# Nanobody variants against a Flavobacteriaceae carrier domain

A lone phenylalanine stands out among the acidic, polar and aliphatic residues of the site considered here. The target was a carrier domain-containing protein from Flavobacteriaceae, and the sequence used may represent just one domain of it. The binder was a nanobody (VHH) of 124 residues.

Target sequence: MQTETDTKTKVKNYIIESTFDDVEKIKDDTLIFEEGILDSMGLLFLIEFLQEEFNLTTSDEELVVENFQSINNIIAFIESKM

Starting nanobody: DVQLVESGGGLVQPGGSLRLSCAASGKINSIITMGWFRQAPGKEREFIGAISLISGNTYYAVSEKGRFTISRDNSKNTLYLQMNSLRPEDTAVYYCAASRGIANYDDESNYNYWGQGTLVTVSS

Here is the predicted structure of the unmutated complex.
Amino acid sequence: MQTETDTKTKVKNYIIESTFDDVEKIKDDTLIFEEGILDSMGLLFLIEFLQEEFNLTTSDEELVVENFQSINNIIAFIESKM
Amino acid sequence: DVQLVESGGGLVQPGGSLRLSCAASGKINSIITMGWFRQAPGKEREFIGAISLISGNTYYAVSEKGRFTISRDNSKNTLYLQMNSLRPEDTAVYYCAASRGIANYDDESNYNYWGQGTLVTVSS
């Protein structure tokens, strides 16, 4: 069973490590696609990370930017599937 | 914001070919799906095909019967529509569209951004 703190740490570390941007620029509510931190390829890799790390699958209806646009949104998405 | 600009339309003879381009600019990182639609005079806008920017999969309206091919230049954020074996009924304004989601890619109401269109006329 994943704790909320453990989930947030894994997600935040993934986002930080998947970009060349300044780490201090990335807050929990930073809009990672609108700020250019990730693009559509980055979303593909994020989804693969979620499958590997949390054993999650994502349906076509769930593949909208709003579910993944910030660390907070990603955590909420993960928790909704647990 | 996202801007889409179509080009490549024009006059072509029946049986001919055209390649349309759609250049995307602005805050394009949130675009997940791009598609092509067309609207002939007096008709509703109809779906032609789409591409997922996540998987690279392409989807086509059955009515096109393999005459149209969608491709993309990843380095230029440009979507293409290759149209072959053109017929007079293909005469229409062709629109490029982009979506922040994948579901219902054949429904125009699910597209967030639209180009202004490029006219294709197929006539002898």

Every binding outcome below is a prediction drawn from a modelled interface, and the structures too were computed rather than measured. Each variant was made from, and compared with, the best design up to that point, called the reference. Residues are numbered sequentially along each chain, not by an antibody scheme.

## N29S and A103Y

The binder with N29S in CDR1 and A103Y in CDR3 was predicted to underperform the reference, here the starting nanobody. One mutation shortened a polar side chain, and the other replaced a methyl group with a large aromatic one. Neither design could be placed reliably on the target, so contacts offered no explanation, and this comparison could not separate the two mutations. Both were dropped.

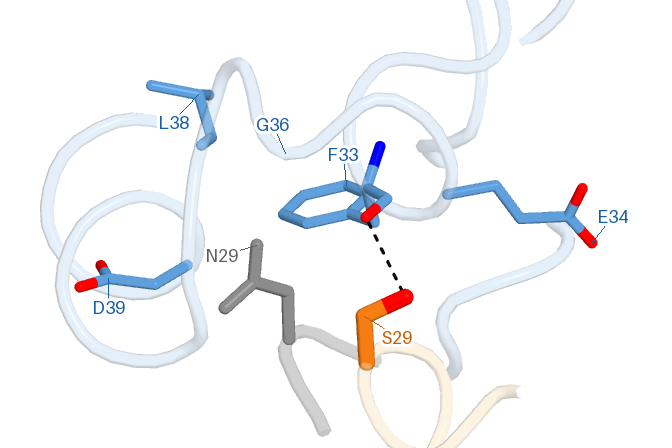
Binder mutation N29S, with the old side chain in gray, the new one in orange, and target residues F33, E34, G36, L38 and D39 in blue. Dashes in these pictures mark polar contacts in a single prediction; only those that persist from model to model count as bonds in the text.

## R100S

Benchmarked against the reference, the R100S variant ranked lower for predicted binding. The position of the nanobody was uncertain with either residue in CDR3. Giving up a long, positively charged side chain was plausibly costly against so acidic a target, although no specific contact could be blamed. R100 was retained.

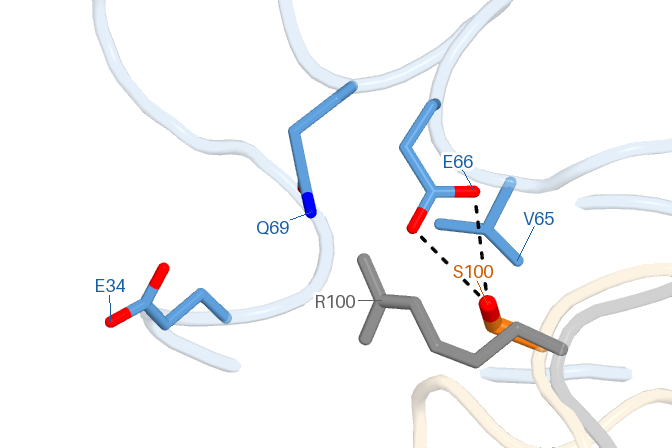
Binder mutation R100S with target residues E34, V65, E66 and Q69.

## I54V

The binder was altered by I54V in CDR2, and its predicted grip on the target stayed about as it was. Valine keeps the branched, hydrophobic character of isoleucine with one carbon fewer. Neither model settled on a trustworthy binding mode, leaving the role of this side chain unclear. The reference kept I54.

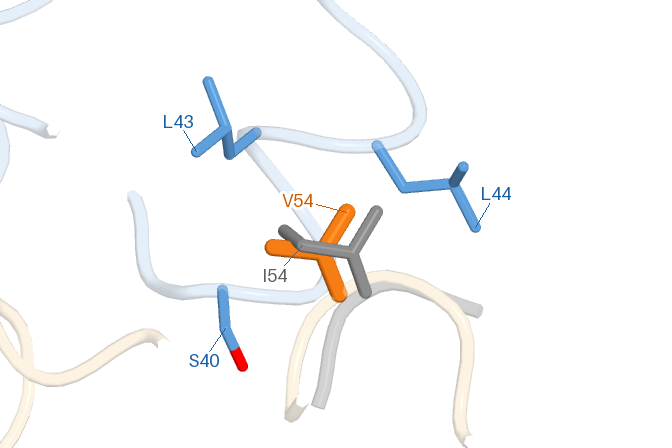
Binder mutation I54V with target residues S40, L43 and L44.

## N29S

One would expect the N29S variant to bind the target about as tightly as the reference. Its model was clear enough to show binder S29 resting against target D39, but this brought no advantage in the ranking, and N29 stayed. Because N29S was neutral alone, A103Y became the likelier cause of the loss when the two were combined.

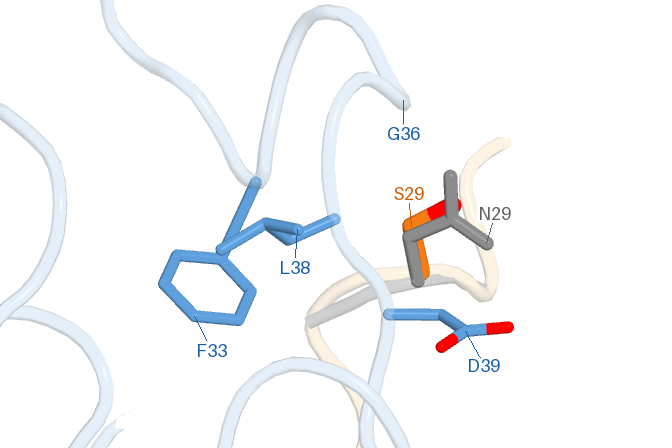
Binder mutation N29S with target residues F33, G36, L38 and D39.

## L53Y

The binder with L53Y in CDR2 was predicted to outbind the reference. The leucine version had no dependable placement, whereas the tyrosine version had one in which Y53 only grazed target S40. So light a contact did not explain the gain. The aromatic ring may have helped indirectly, by shaping the loop. This variant became the reference.

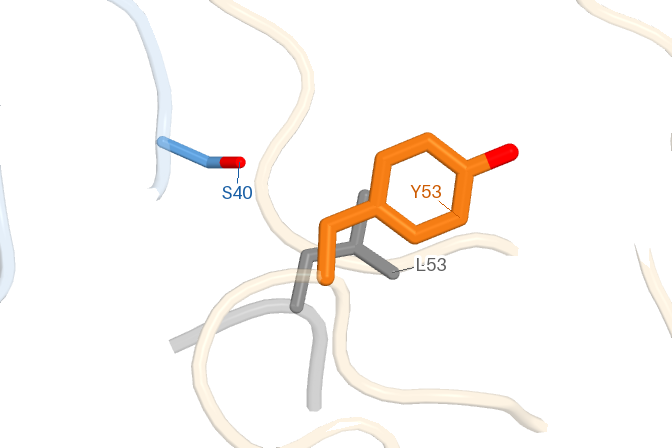
Binder mutation L53Y with target residue S40.

## S30T

Set against the reference, the S30T variant ranked higher for predicted binding. In CDR1, S30 had lain against target V65, while T30 packed against target F33 and E34. Binder R100 also gained packing with target E66.

Threonine keeps the hydroxyl of serine and adds a methyl group on a branch close to the backbone. That small nonpolar addition probably suited the ring of F33 and the aliphatic part of E34. T30 was carried forward alongside Y53.

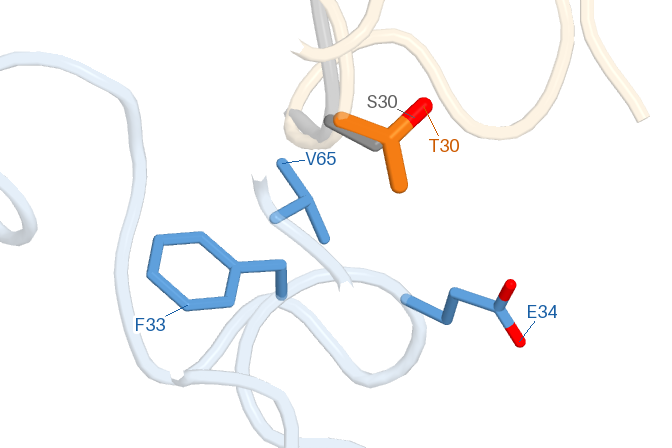
Binder mutation S30T with target residues F33, E34 and V65.

## R100W

The binder was altered by R100W, which greatly loosened its predicted grip. In the reference, R100 formed salt bridges with target E34 and E66, hydrogen bonded to Q69, and packed along V65 and E66. Its main chain also hydrogen bonded to that of target V65. With tryptophan there, the nanobody no longer had a well-defined position.

Tryptophan offers bulk but lacks the charge and flexible reach of arginine. Since small, polar serine had also ranked lower, the likeliest common cause was the loss of a positive group able to reach the target's glutamates. R100 stayed.

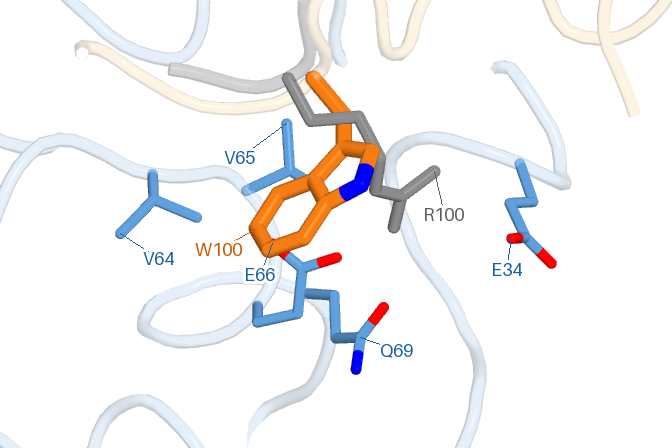
Binder mutation R100W, laid onto the earlier design's pose, with target residues E34, V64, V65, E66 and Q69.

## N29D and I102W

With N29D in CDR1 and I102W in CDR3, the variant would be expected to bind far more weakly than the reference. Binder N29 had hydrogen bonded to the backbone of target L38 and leaned on D39. Binder I102 had packed against target D60 and L63, sharing a main-chain hydrogen bond with the latter. The double mutant yielded no reliable complex.

Aspartate may have been repelled by D39, and it lacks the hydrogen bond donor of an amide. Tryptophan may equally have been too large for the space beside L63. Neither mutation was tried alone, so the loss could not be assigned, and both were discarded.

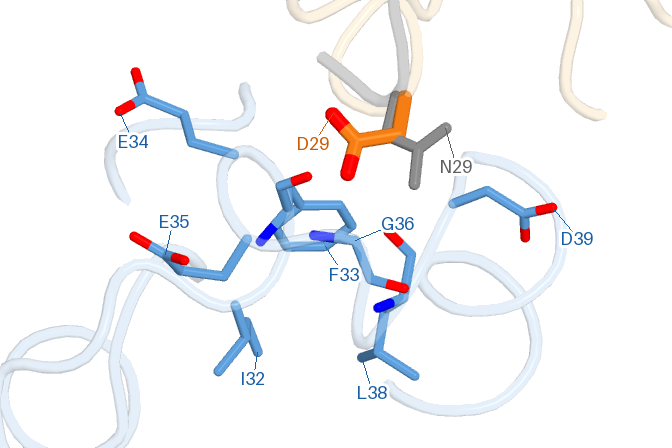
Binder mutation N29D, laid onto the earlier design's pose, with target residues including F33, E34, L38 and D39.

## T30H

The binder with T30H was predicted to underperform the reference by a wide margin. T30 had sat against target F33 and E34, but with histidine the model could not settle where the nanobody belonged. Together with the preference for threonine over serine, this suggested room for an extra methyl group but not for an imidazole ring. T30 was kept.

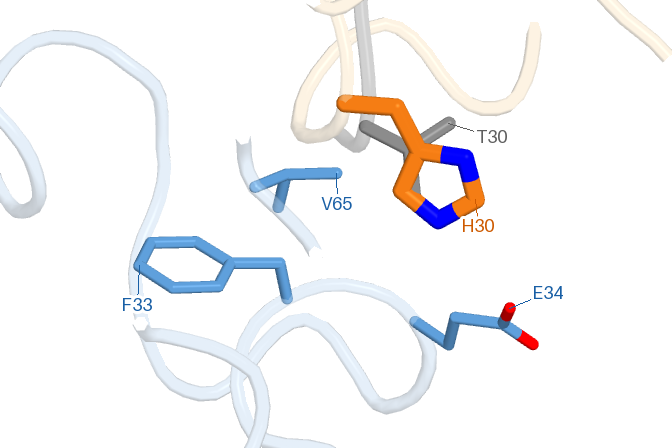
Binder mutation T30H with target residues F33, E34 and V65.

## I32L

Compared with the reference, the I32L variant ranked higher for computed binding. In CDR1, I32 had packed against target S40, L43 and V65. Leucine kept those partners and also reached V64, while binder I54 gained contact with target S40.

The two side chains are isomers, so the benefit probably came from shape. Leucine branches one carbon farther from the backbone, which may have let it lie better across this largely hydrophobic patch. The variant became the reference.

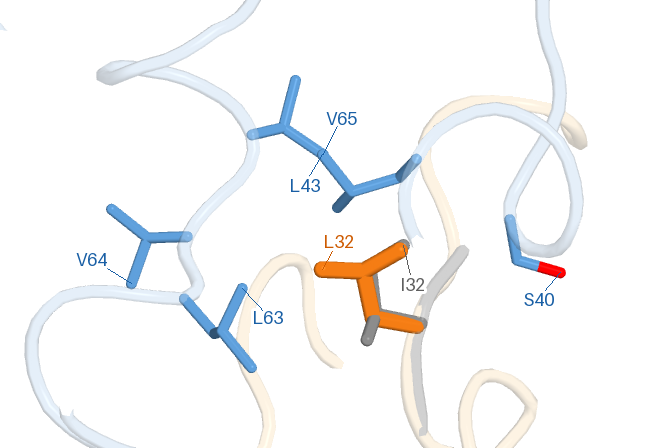
Binder mutation I32L with target residues S40, L43, L63, V64 and V65.

## I54V

Applied to this newer reference, I54V left the predicted grip essentially unchanged. Binder I54 had touched target S40 and L43, whereas V54 touched L44. Trading one area of packing for a neighbouring one apparently balanced out, in keeping with the neutral result in the starting nanobody. The mutation was not adopted from this variant.

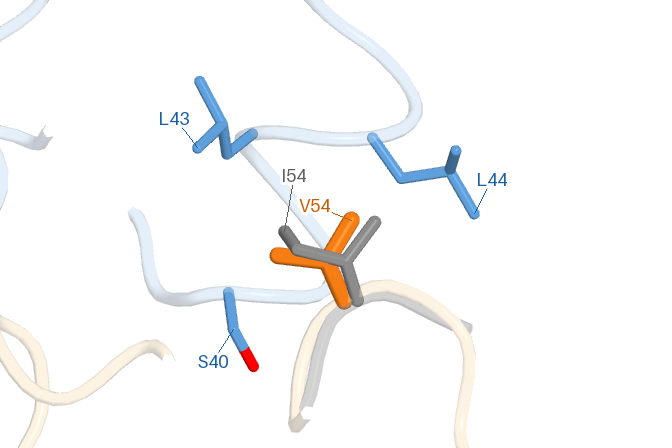
Binder mutation I54V with target residues S40, L43 and L44.

## I102L

One would expect the I102L variant to bind much more weakly than the reference. Leucine preserved both the packing and the main-chain hydrogen bond with target L63, but it lost the contact that isoleucine had made with D60.

That modest change in contacts only partly accounted for so large a drop. The branch next to the backbone in isoleucine may have both filled the space by D60 and steadied CDR3. The same exchange had helped at binder position 32, showing how much a seemingly conservative mutation depends on its surroundings. I102 remained.

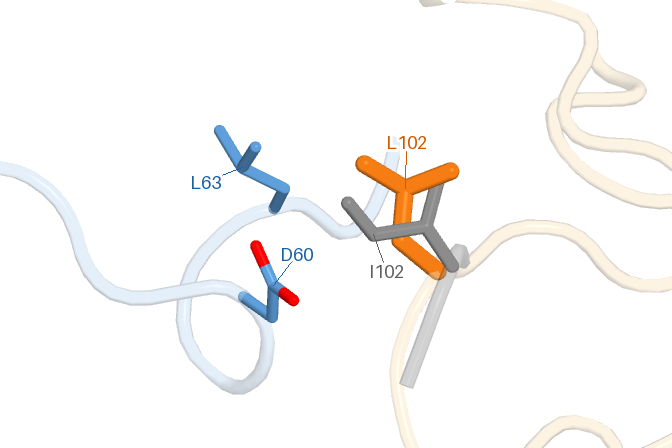
Binder mutation I102L with target residues D60 and L63.

## T30H

The binder with T30H, now made alongside L32, was predicted to fall far short of the reference. The packing of threonine against target F33 and E34 again gave way to an unresolved binding mode. Seeing this in a second background supported the inference that histidine fitted the position poorly. The reference was unchanged.

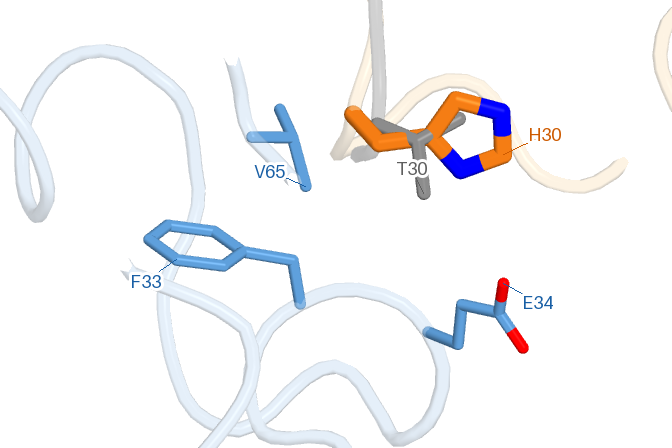
Binder mutation T30H with target residues F33, E34 and V65.

## I54V and S55F

Benchmarked against the reference, the variant with I54V and S55F in CDR2 ranked higher for predicted binding. As before, valine moved the contacts of position 54 from target S40 and L43 to L44. Binder S55 had made no consistent contact, whereas F55 packed against target L44 and L63.

I54V alone had been neutral on this same reference, so the gain most likely came from S55F, although phenylalanine was never tried without the valine. Its ring presumably covered leucine surface that serine was too short and polar to use. Both mutations were carried forward.

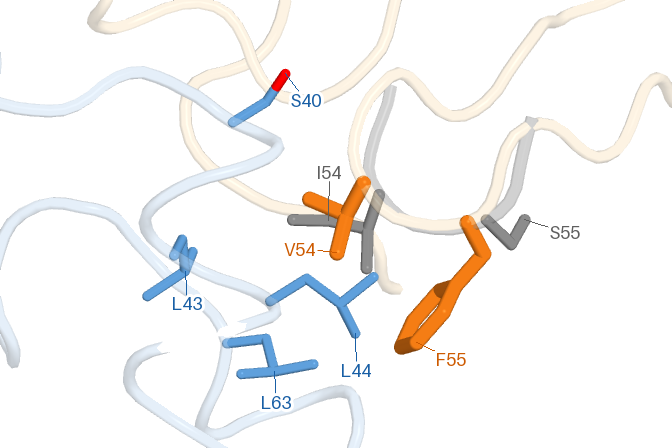
Binder mutations I54V and S55F with target residues S40, L43, L44 and L63.

## A103Y

The binder was altered by A103Y, and its predicted grip loosened. Tyrosine lay against target D60 and E61 just as alanine had, and binder R100 gained a salt bridge with target E34 that the current reference lacked. The contacts therefore did not explain the loss. One possibility was that the large ring crowded the acidic side chains or screened them from water. The result agreed with the earlier double mutant containing A103Y, and A103 stayed.

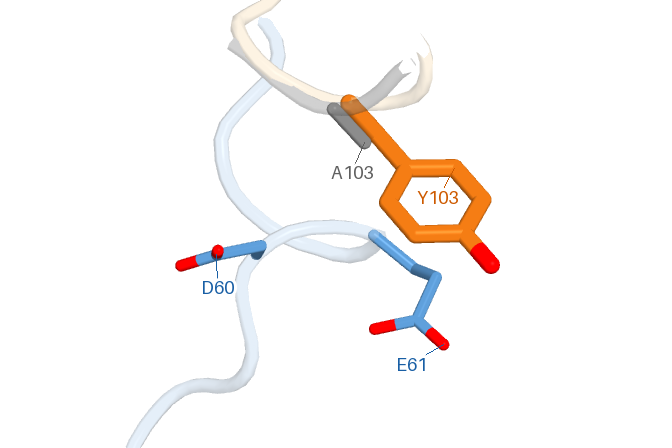
Binder mutation A103Y with target residues D60 and E61.

## L32F

One would expect the L32F variant to bind about as tightly as the reference. Phenylalanine kept the contacts of leucine with target S40, L43, V64 and V65 and extended to F33 and L63. Binder V54 picked up target L43, but binder N29 lost its hydrogen bond to the backbone of target L38. The broader packing may have been offset by this disturbance elsewhere in CDR1. L32 was retained.

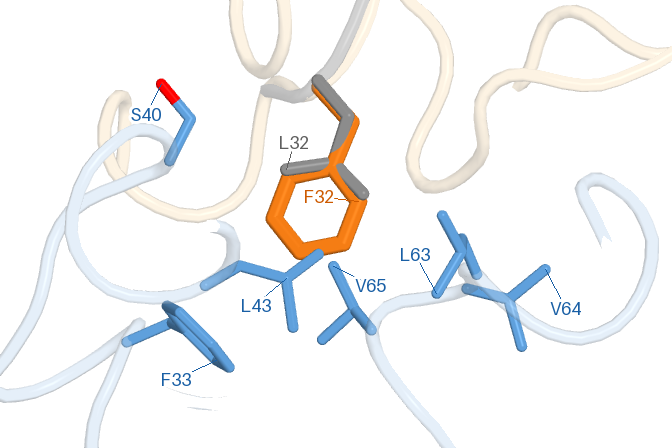
Binder mutation L32F with target residues F33, S40, L43, L63, V64 and V65.

## The resulting design

The best design overall was the variant that introduced I54V and S55F, which also carried S30T, I32L and L53Y. It ranked far above the starting nanobody for predicted binding, and its interface was modelled with confidence.

Final sequence: DVQLVESGGGLVQPGGSLRLSCAASGKINTILTMGWFRQAPGKEREFIGAISYVFGNTYYAVSEKGRFTISRDNSKNTLYLQMNSLRPEDTAVYYCAASRGIANYDDESNYNYWGQGTLVTVSS

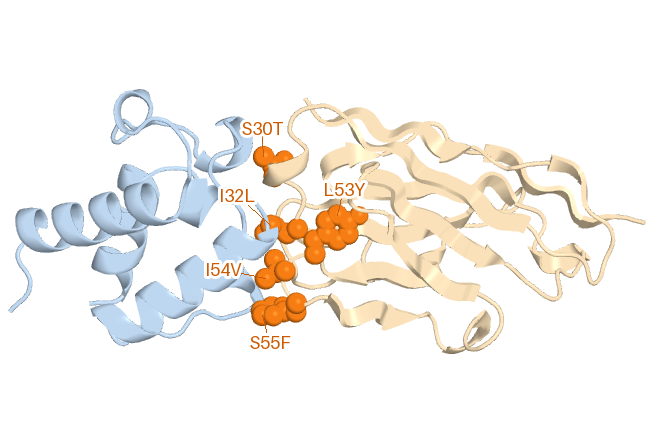
The whole final complex, with the target in pale blue, the binder in pale orange, and the side chains that differ from the start as orange spheres.

## What this target wants from a binder

The predictions favored well-fitted nonpolar side chains over the target's hydrophobic patch of L43, L44, L63, V64 and V65. At binder position 32, leucine was preferred to isoleucine, and phenylalanine brought no further benefit. Position 54 accepted isoleucine or valine, and phenylalanine at 55 extended the packing onto target L44 and L63. Tyrosine was favored over leucine at 53 for reasons that stayed unclear, since its final contact was a backbone hydrogen bond to target S40.

Near target F33 and E34, the models favored a compact threonine at binder position 30. Binder K27 also rested on E34, while binder N29 packed against target F33, L38 and D39 and hydrogen bonded to the L38 backbone. Serine was tolerated at 29, though it was tried only in the starting background.

In CDR3, the predictions favored arginine at 100, paired with target E66, isoleucine at 102 against D60 and L63, and a small alanine at 103 beside D60 and E61. Main-chain hydrogen bonds tied this loop to target L63 and V65. The changes to avoid, according to the models, were serine or tryptophan at 100, histidine at 30, leucine at 102, tyrosine at 103, and the combination of N29D with I102W.